The target is a LytR/AlgR family response regulator transcription factor from Flavihumibacter fluvii.

Target sequence: MLQEHIFFNAEKHLARIRIADIMFVESKHRHVHIFCTDNVWDLRMSLDQLQTKLPSSMFVRIHRSYLVALQHITFYMDSVVHLGDFELPVQHGKVNEFKDAIDIINRERRNRSKLLSKYKKL

Starting nanobody, numbered sequentially along the chain: QVQLVESGGGLVQAGGSLRLSCAASGSISSDSIMGWYRQAPGKQRELVAAISSSGNALYADSVKGRFTLSRDNAKNTVYLQMNSLKPEDTAVYYCNVYSGGQYWGQGTQVTVSS

Predicted structure:
């Protein structure tokens, strides 16, 4: 059963966020900024720590500074993920991991042997 | 420890424009989030817009395309340009800063007459 909410201390009260409302998380210094559909939150924690608290099937790490929610991705081109009006870079070396995490219904499988057989056509 | 000075509110006719500003003084970190919330009488406070120091800005759906948030990191100041104002935008607007804690301004009244 998938987790629906996370809870955290926001100043002097306990806050609740619907996981489905999280679009992406940005990391800066020792803080994470959680961008939700209707709010943004600041927490003192690492992106690695926050990632362990979120369902791994719903989020993908695209950059050392960005964790994105798969359900909010609207467009991808040239190593840039779009979430509505947001544009976030996919770090060099994370493109294949990103493509593996999204459900591309017409994606050709890619591995070392398949890449090498493409070179046979030359 | 962080003080917020809001300005730019007032009375305006529907379709008009206002520009709010909020200057933060004190110790502001480079990882801050600055923005605006609003609260109409009898309603919960809601996010209007917030911007990180990286330039990522979130807008409430009700203000997208009409409001623009910008920040001047050198002055620790955030600006909200409000265009095509509607009576539904009438509220007290609060500056909000996350920087080693959360800080709020005292609020500025925006009233949009029909």
């Amino acid at each position: 059963m998938l987790q629906e909410h996370i809870f955290f201390n926001a100043e002097k009260h306990l806050a609740r966020i619907r996981i489905a409302d999280i679009m992406f998380v940005e990391s800066k210094h020792r803080h994470v900024h959680i961008f939700c559909t209707d709010n943004v939150w600041d927490l003192r924690m690492s992106l690695d720590q926050l990632q362990t608290k979120l369902p791994s099937s719903m989020f993908v790490r695209i950059h050392r500074s960005y964790l994105v929610a798969l359900q909010h991705i609207t467009f991808y081109m040239d190593s840039v993920v779009h979430l509505g009006d947001f544009e976030l870079p996919v770090q060099h070396g994370k493109v294949n991991e990103f493509k593996d995490a999204i459900d591309i219904i017409n994606r050709e499988r890619r591995n070392r042997s398949k890449l090498l057989s493409k070179y046979k056509k030359l | 420890q962080v003080q917020l000075v809001e300005s730019g509110g007032g009375l305006v006719q529907a379709g008009g424009s206002l520009r709010l500003s909020c200057a933060a003084s004190g110790s502001i970190s480079s990882d801050s989030i600055m923005g605006w919330y609003r609260q109409a009488p009898g309603k919960q406070r809601e996010l209007v817009a917030a911007i990180s120091s990286s330039g990522n800005a979130l807008y409430a759906d009700s203000v997208k395309g009409r409001f623009t948030l910008s920040r001047d990191n050198a002055k620790n100041t955030v600006y909200l340009q409000m265009n095509s104002l509607k009576p539904e935008d009438t509220a007290v607007y609060y500056c909000n800063v996350y920087s080693g804690g959360q800080y709020w301004g005292q609020g500025t009244q925006v009233t949009v007459s029909s």

All the structures here are models, and every effect on binding is predicted from them rather than measured.

Our first mutant is S30R+A50V. The binder's S30, in CDR1, only grazes target K28, and its A50, in CDR2, hardly reaches target V40. Predicted affinity increases, and this becomes the template, the design on which we make further edits. R30 finds no lasting partner, but V50 now rests against target V40, as does the binder's L58. The larger hydrophobic side chain probably fills a gap, though we cannot divide the credit between edits made together.

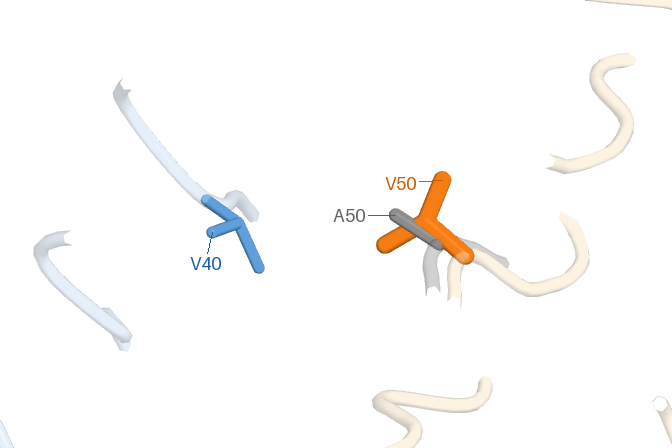
A50V beside target V40, with the old side chain in gray, the new one in orange and target residues in blue. In every panel, a dashed line is a polar contact in that particular model; the discussion ignores those that don't recur across predictions.

Now to CDR3, with Y98F. The tyrosine lies against target W41 and D42 and hydrogen-bonds to the backbone of D42. The mutant ranks far worse. Phenylalanine keeps the packing but has no hydroxyl to make that bond. The lost bond is the obvious suspect, although one comparison cannot tell us that it is indispensable.

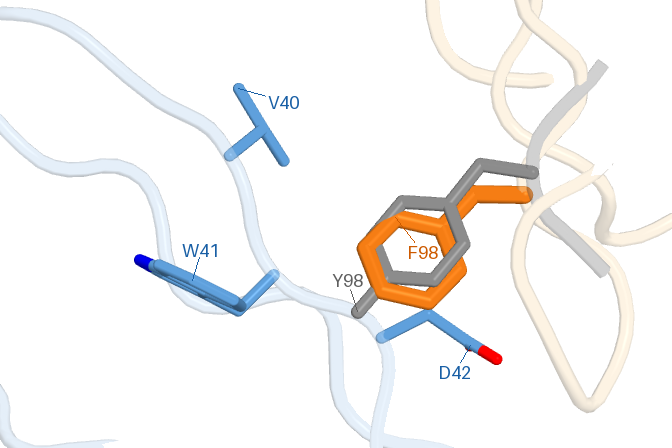
Y98F with target V40, W41 and D42.

Next we take I33W+S54Y. The binder's I33, in CDR1, sits on target H33 and V40, while S54, in CDR2, just brushes target E26 and K28. Predicted affinity decreases sharply, and the model cannot place the binder with confidence. Tryptophan may be too bulky for the space that isoleucine fills, but either edit could be responsible.

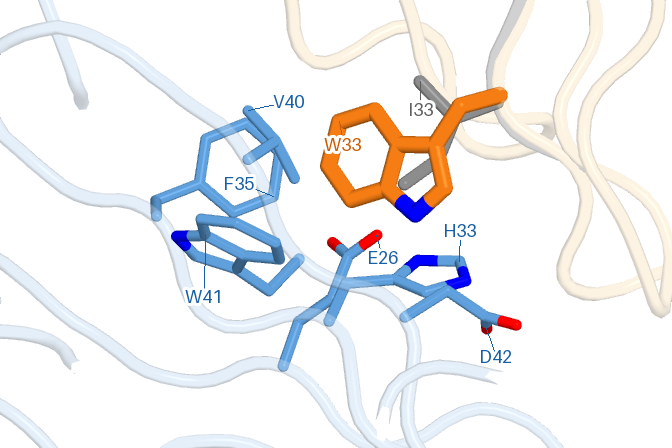
I33W, laid onto the template's pose, with target H33, F35, V40 and their neighbours.

Y98E puts an acid in place of the tyrosine that contacts target W41 and D42. This ranks worse than the template. Glutamate still touches D42, but the W41 contact and the backbone bond are gone, as is a bond from the binder's G100 to D42. Its charge also comes close to target E11 and D42, both acidic, so repulsion plausibly contributes. The decrease is milder than with phenylalanine, perhaps because CDR1 gains contacts with target H29 and H31.

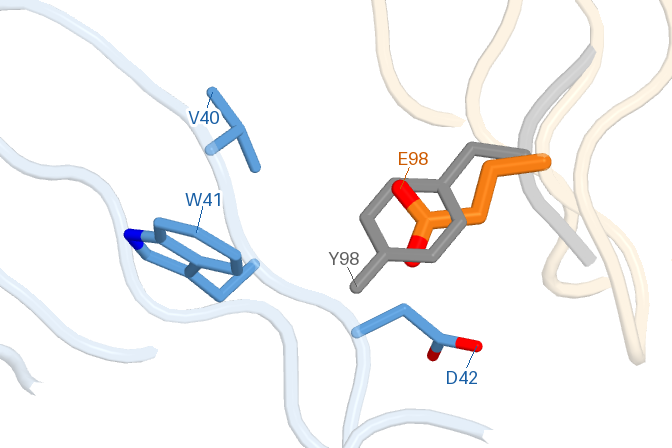
Y98E with target V40, W41 and D42.

In I33P+V50A, we change two binder residues that lean on target V40, with I33 also touching target H33. We see a large decrease in predicted affinity. Proline keeps isoleucine's partners and adds target F35, while alanine scarcely reaches V40. Elsewhere, the binder's D31 loses its backbone bond to target H33, and S52 its bond to target E26. Proline may distort the loop and alanine may reopen a gap, but we cannot separate the two.

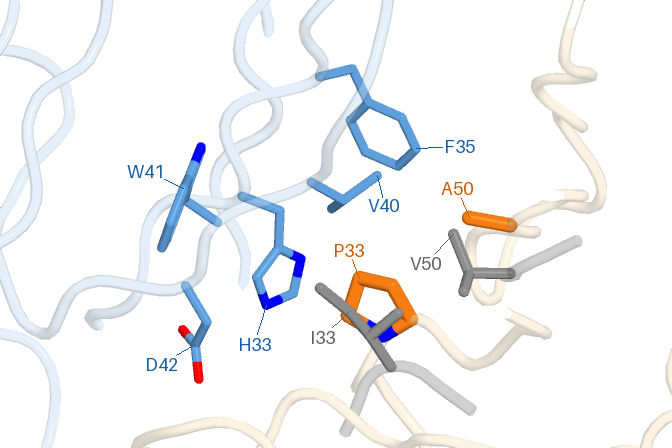
I33P and V50A with target H33, F35, V40 and nearby residues.

Consider G100R, in CDR3, where the glycine backbone hydrogen-bonds to target D42. The mutant ranks much worse. You might expect arginine to pair with that aspartate, yet it hardly touches it. The backbone bond disappears, and the binder's Y98 loses both its packing on target W41 and its bond to D42. Glycine allows backbone shapes that other residues resist, and the loop may need one here.

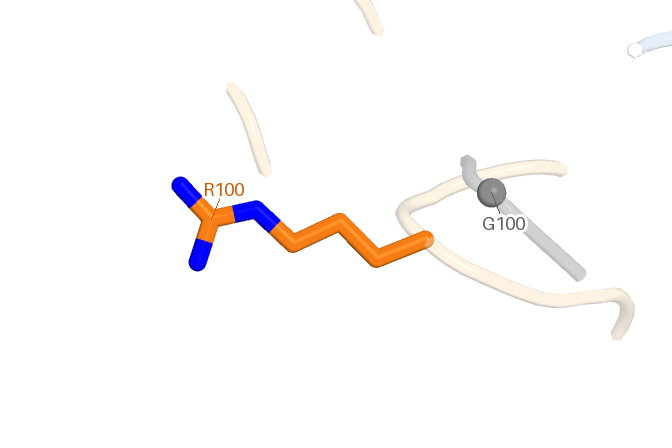
G100R, with the old binder laid onto the new pose and no target residue close enough to be drawn.

One position along is G101R, at a glycine that makes only glancing contact with target E11. Predicted affinity increases, and we carry R101 forward in the template. The arginine lies against E11, with no other change in contacts. A longer side chain and a positive charge near an acid could both help, though no salt bridge appears.

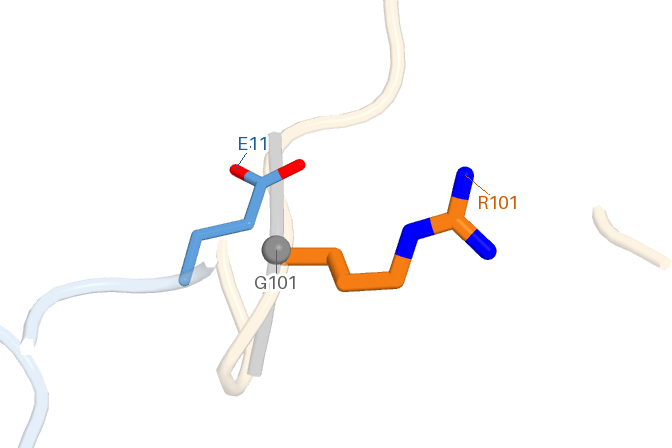
G101R next to target E11.

Then comes D31Y+V50R. The binder's D31, in CDR1, rests on target K28 and bonds through its backbone to target H33, while V50 covers target V40. This pair ranks far worse, and no reliable binding pose emerges. Tyrosine removes a negative charge beside a lysine, and arginine brings a long, charged side chain to a hydrophobic contact. Either could be disruptive, and neither is tested alone.

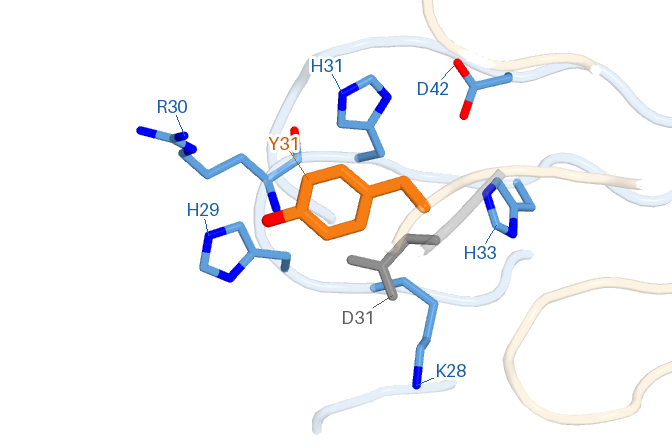
D31Y, laid onto the template's pose, with target K28, H29, H31, H33 and their neighbours.

With S99R, we replace a CDR3 serine that has little contact with the target beyond brushing D42. The mutant ranks better and becomes the template. Arginine lies along target H31 and hydrogen-bonds to the backbone of target K28 and H29, while the binder's S53 gains a bond to K28. Arginine is long and rich in hydrogen-bond donors, so it probably helps by reaching a part of the target that serine cannot.

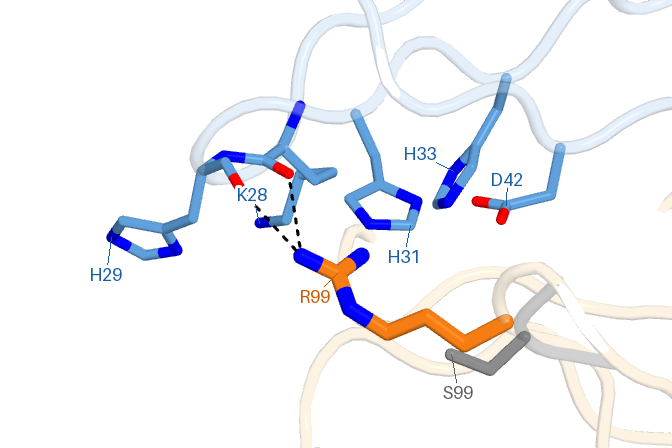
S99R with target K28, H29, H31, H33 and D42.

Over in CDR2 we have N56V. The asparagine sits against an aromatic patch, target F24, F35 and F86. Predicted affinity decreases. Valine touches the same rings, and the binder's R99 even gains a salt bridge to target D42. However, the binder's L58 trades its contacts with target D38 and V40 for F35. That shift may be the cost, but the contacts give no clear explanation.

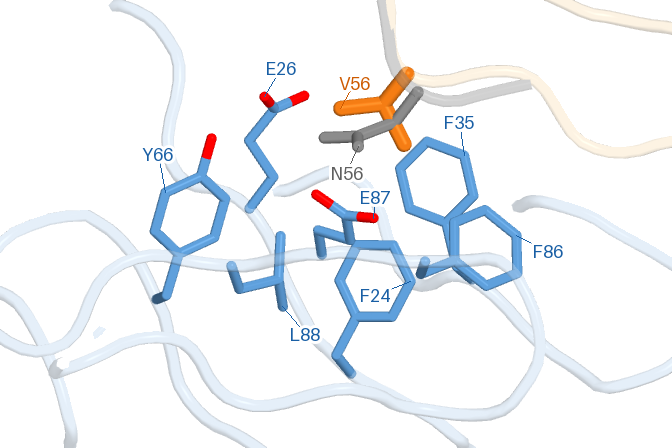
N56V with target F24, F35, F86 and surrounding residues.

Here is S54Y on its own. In the current template, this serine hydrogen-bonds to target E26 and K28. The ranking is essentially unchanged, so we keep serine. Tyrosine spreads across target E26, S27 and K28 and bonds to the backbone of S27, apparently making up for the lost bonds. This points to tryptophan as the likelier problem in I33W+S54Y, although the template has changed since then.

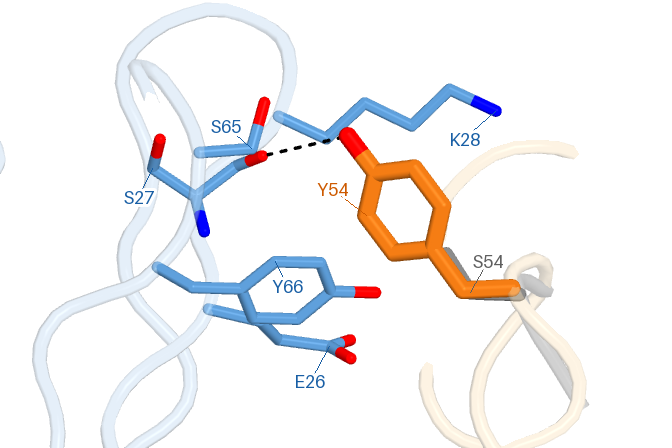
S54Y with target E26, S27, K28, S65 and Y66.

R101G takes away the arginine that rests on target E11. Predicted affinity stays about the same, and the template keeps R101. Glycine barely reaches E11, and the binder's Q102 loses its backbone bond to that residue. Why does undoing an earlier gain cost so little? Perhaps, with R99 now holding CDR3 against the target, the loop depends less on position 101.

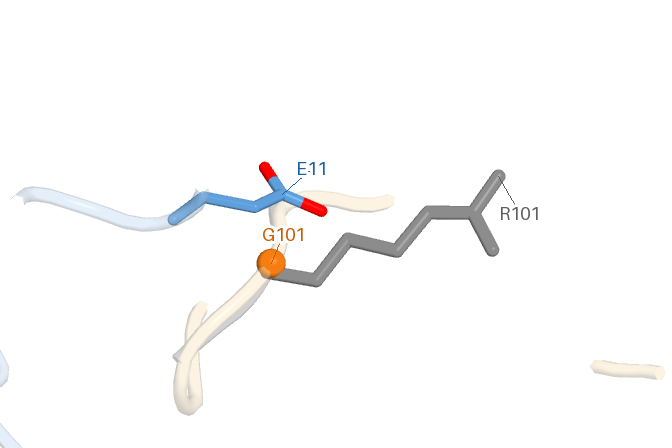
R101G next to target E11.

We turn to L58Q, at a leucine following the CDR2 turn that lies across target D38, N39, V40 and F86. This mutant ranks worse. Glutamine gives up that packing and instead hydrogen-bonds to the backbone of target C36 and T37, while the binder's Q102 loses its bond to target E11. The new polar contacts seem a poor exchange for hydrophobic cover over V40 and F86.

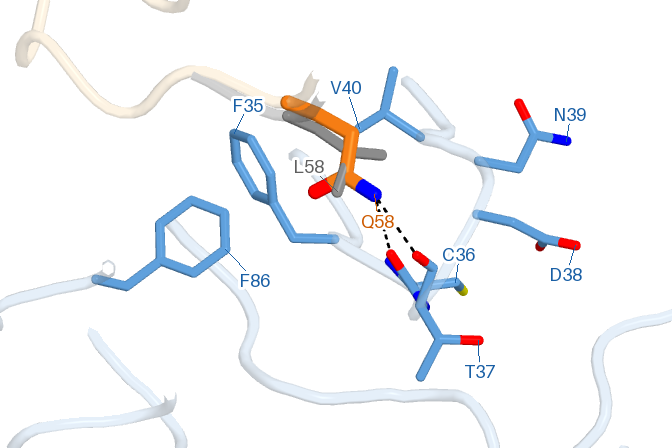
L58Q with target C36, T37, D38, N39, V40, F86 and F35.

Y98D again replaces the tyrosine that packs against target W41 and D42 and bonds to the D42 backbone. Predicted affinity holds roughly steady, and tyrosine stays in the template. The short aspartate only skims target V40 and D42, while the binder's R99 forms a salt bridge with D42. So the tyrosine's bond is not essential in every setting, and an acid is not always penalized. R99, absent when phenylalanine and glutamate were tried, may be compensating.

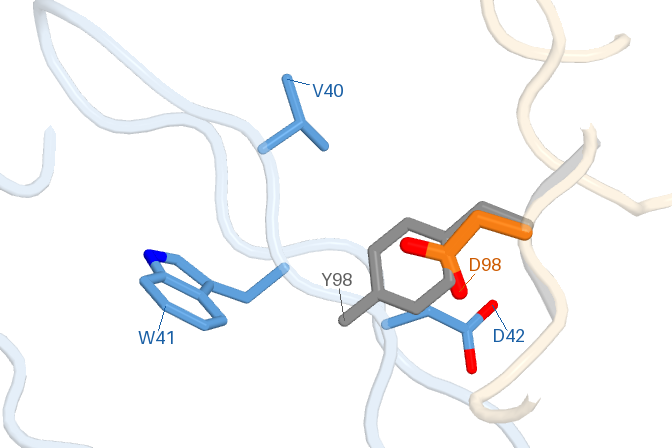
Y98D with target V40, W41 and D42.

At the end of CDR3, Q102N shortens a glutamine whose backbone hydrogen-bonds to target E11. It ranks about level with the template, which keeps Q102. Asparagine also hydrogen-bonds to E11, so one small polar contact appears to stand in for another.

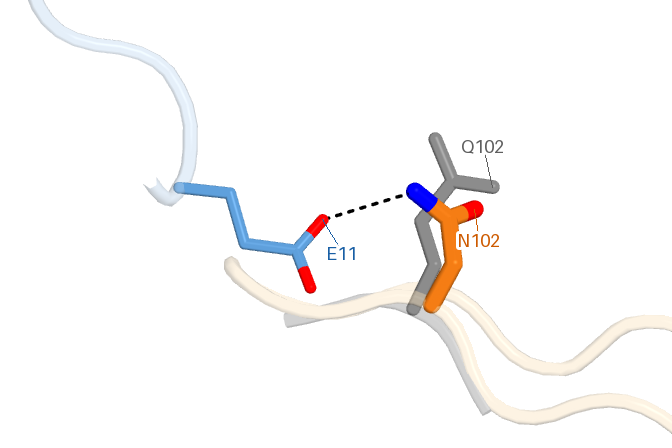
Q102N next to target E11.

Now look at I33R, a single edit to the isoleucine on target H33 and V40. Predicted affinity decreases steeply. Arginine still touches V40, and it bonds to target N39 and the V40 backbone, but it leaves H33. The binder's S53 and S54 lose their bonds to target K28, and Y98 loses its bond to target D42. A long, charged side chain here seems to unsettle contacts on both sides.

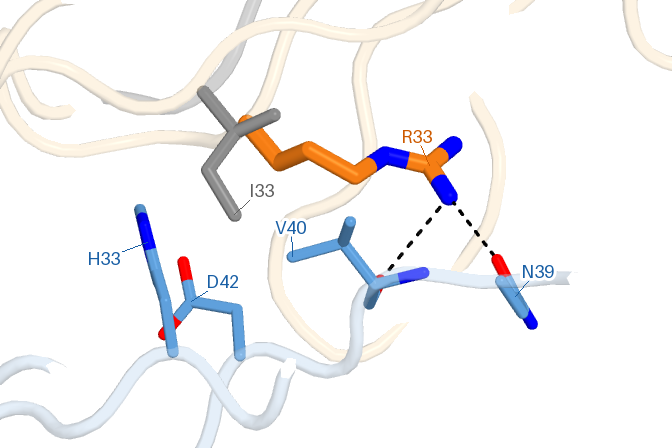
I33R with target H33, N39, V40 and D42.

R99H replaces the arginine that lies on target H31 and bonds to the backbone of target K28 and H29. The ranking hardly moves, and R99 remains. Histidine loses those backbone bonds but both packs against H31 and hydrogen-bonds to it. What arginine and histidine share, and serine lacks, is contact with H31, which may matter more than a full positive charge.

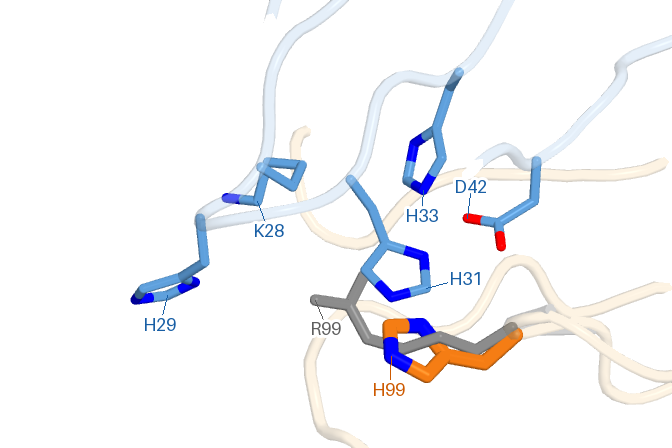
R99H with target K28, H29, H31, H33 and D42.

R101M swaps the arginine against target E11 for a long, uncharged side chain. We see no real change in predicted affinity, and the template stands. Methionine rests on E11 much as arginine does. Since glycine is also tolerated, neither charge nor length seems important here in this template.

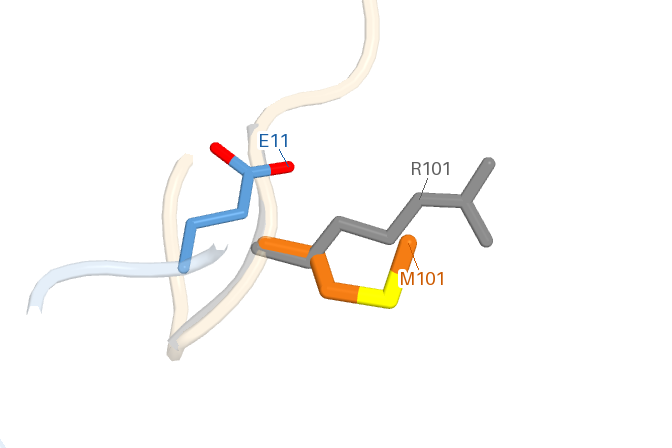
R101M next to target E11.

The best design overall therefore carries S30R+A50V+S99R+G101R. It ranks far better than the starting nanobody, and its interface is predicted with confidence.

Final sequence: QVQLVESGGGLVQAGGSLRLSCAASGSISRDSIMGWYRQAPGKQRELVAVISSSGNALYADSVKGRFTLSRDNAKNTVYLQMNSLKPEDTAVYYCNVYRGRQYWGQGTQVTVSS

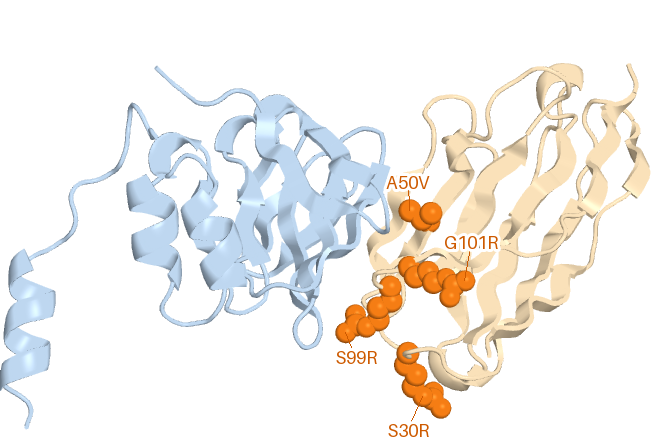
The whole final complex, with the target in pale blue, the binder in pale orange and the side chains that differ from the start as orange spheres.

So what does this target want from a binder? The predictions favor compact hydrophobic side chains around target V40: isoleucine at binder position 33, which also touches target H33, valine at 50, and leucine at 58, which extends to target F86. On the target's aromatic patch, asparagine at binder position 56 is preferred to valine. The polar surface beside it, target E26, K28 and H29, is met by the binder's D31 and its serines at 52 to 54, with room for tyrosine at 54.

In CDR3, the predictions favor a side chain at 99 that reaches target H31, either arginine or histidine, and glycine at 100, whose backbone bonds to target D42. Tyrosine at 98 is the dependable choice against target W41 and D42, although aspartate is tolerated in a template with R99 and R101. Binder positions 101 and 102, by target E11, look permissive in the final design.

The models argue against arginine at binder positions 33 and 100, glutamine at 58, and phenylalanine or glutamate at 98. Tryptophan or proline at 33, tyrosine at 31 and arginine at 50 are also suspect, though each appears only in a paired edit. Above all, the predictions favor keeping the packing around target V40 intact, even when a replacement offers new hydrogen bonds.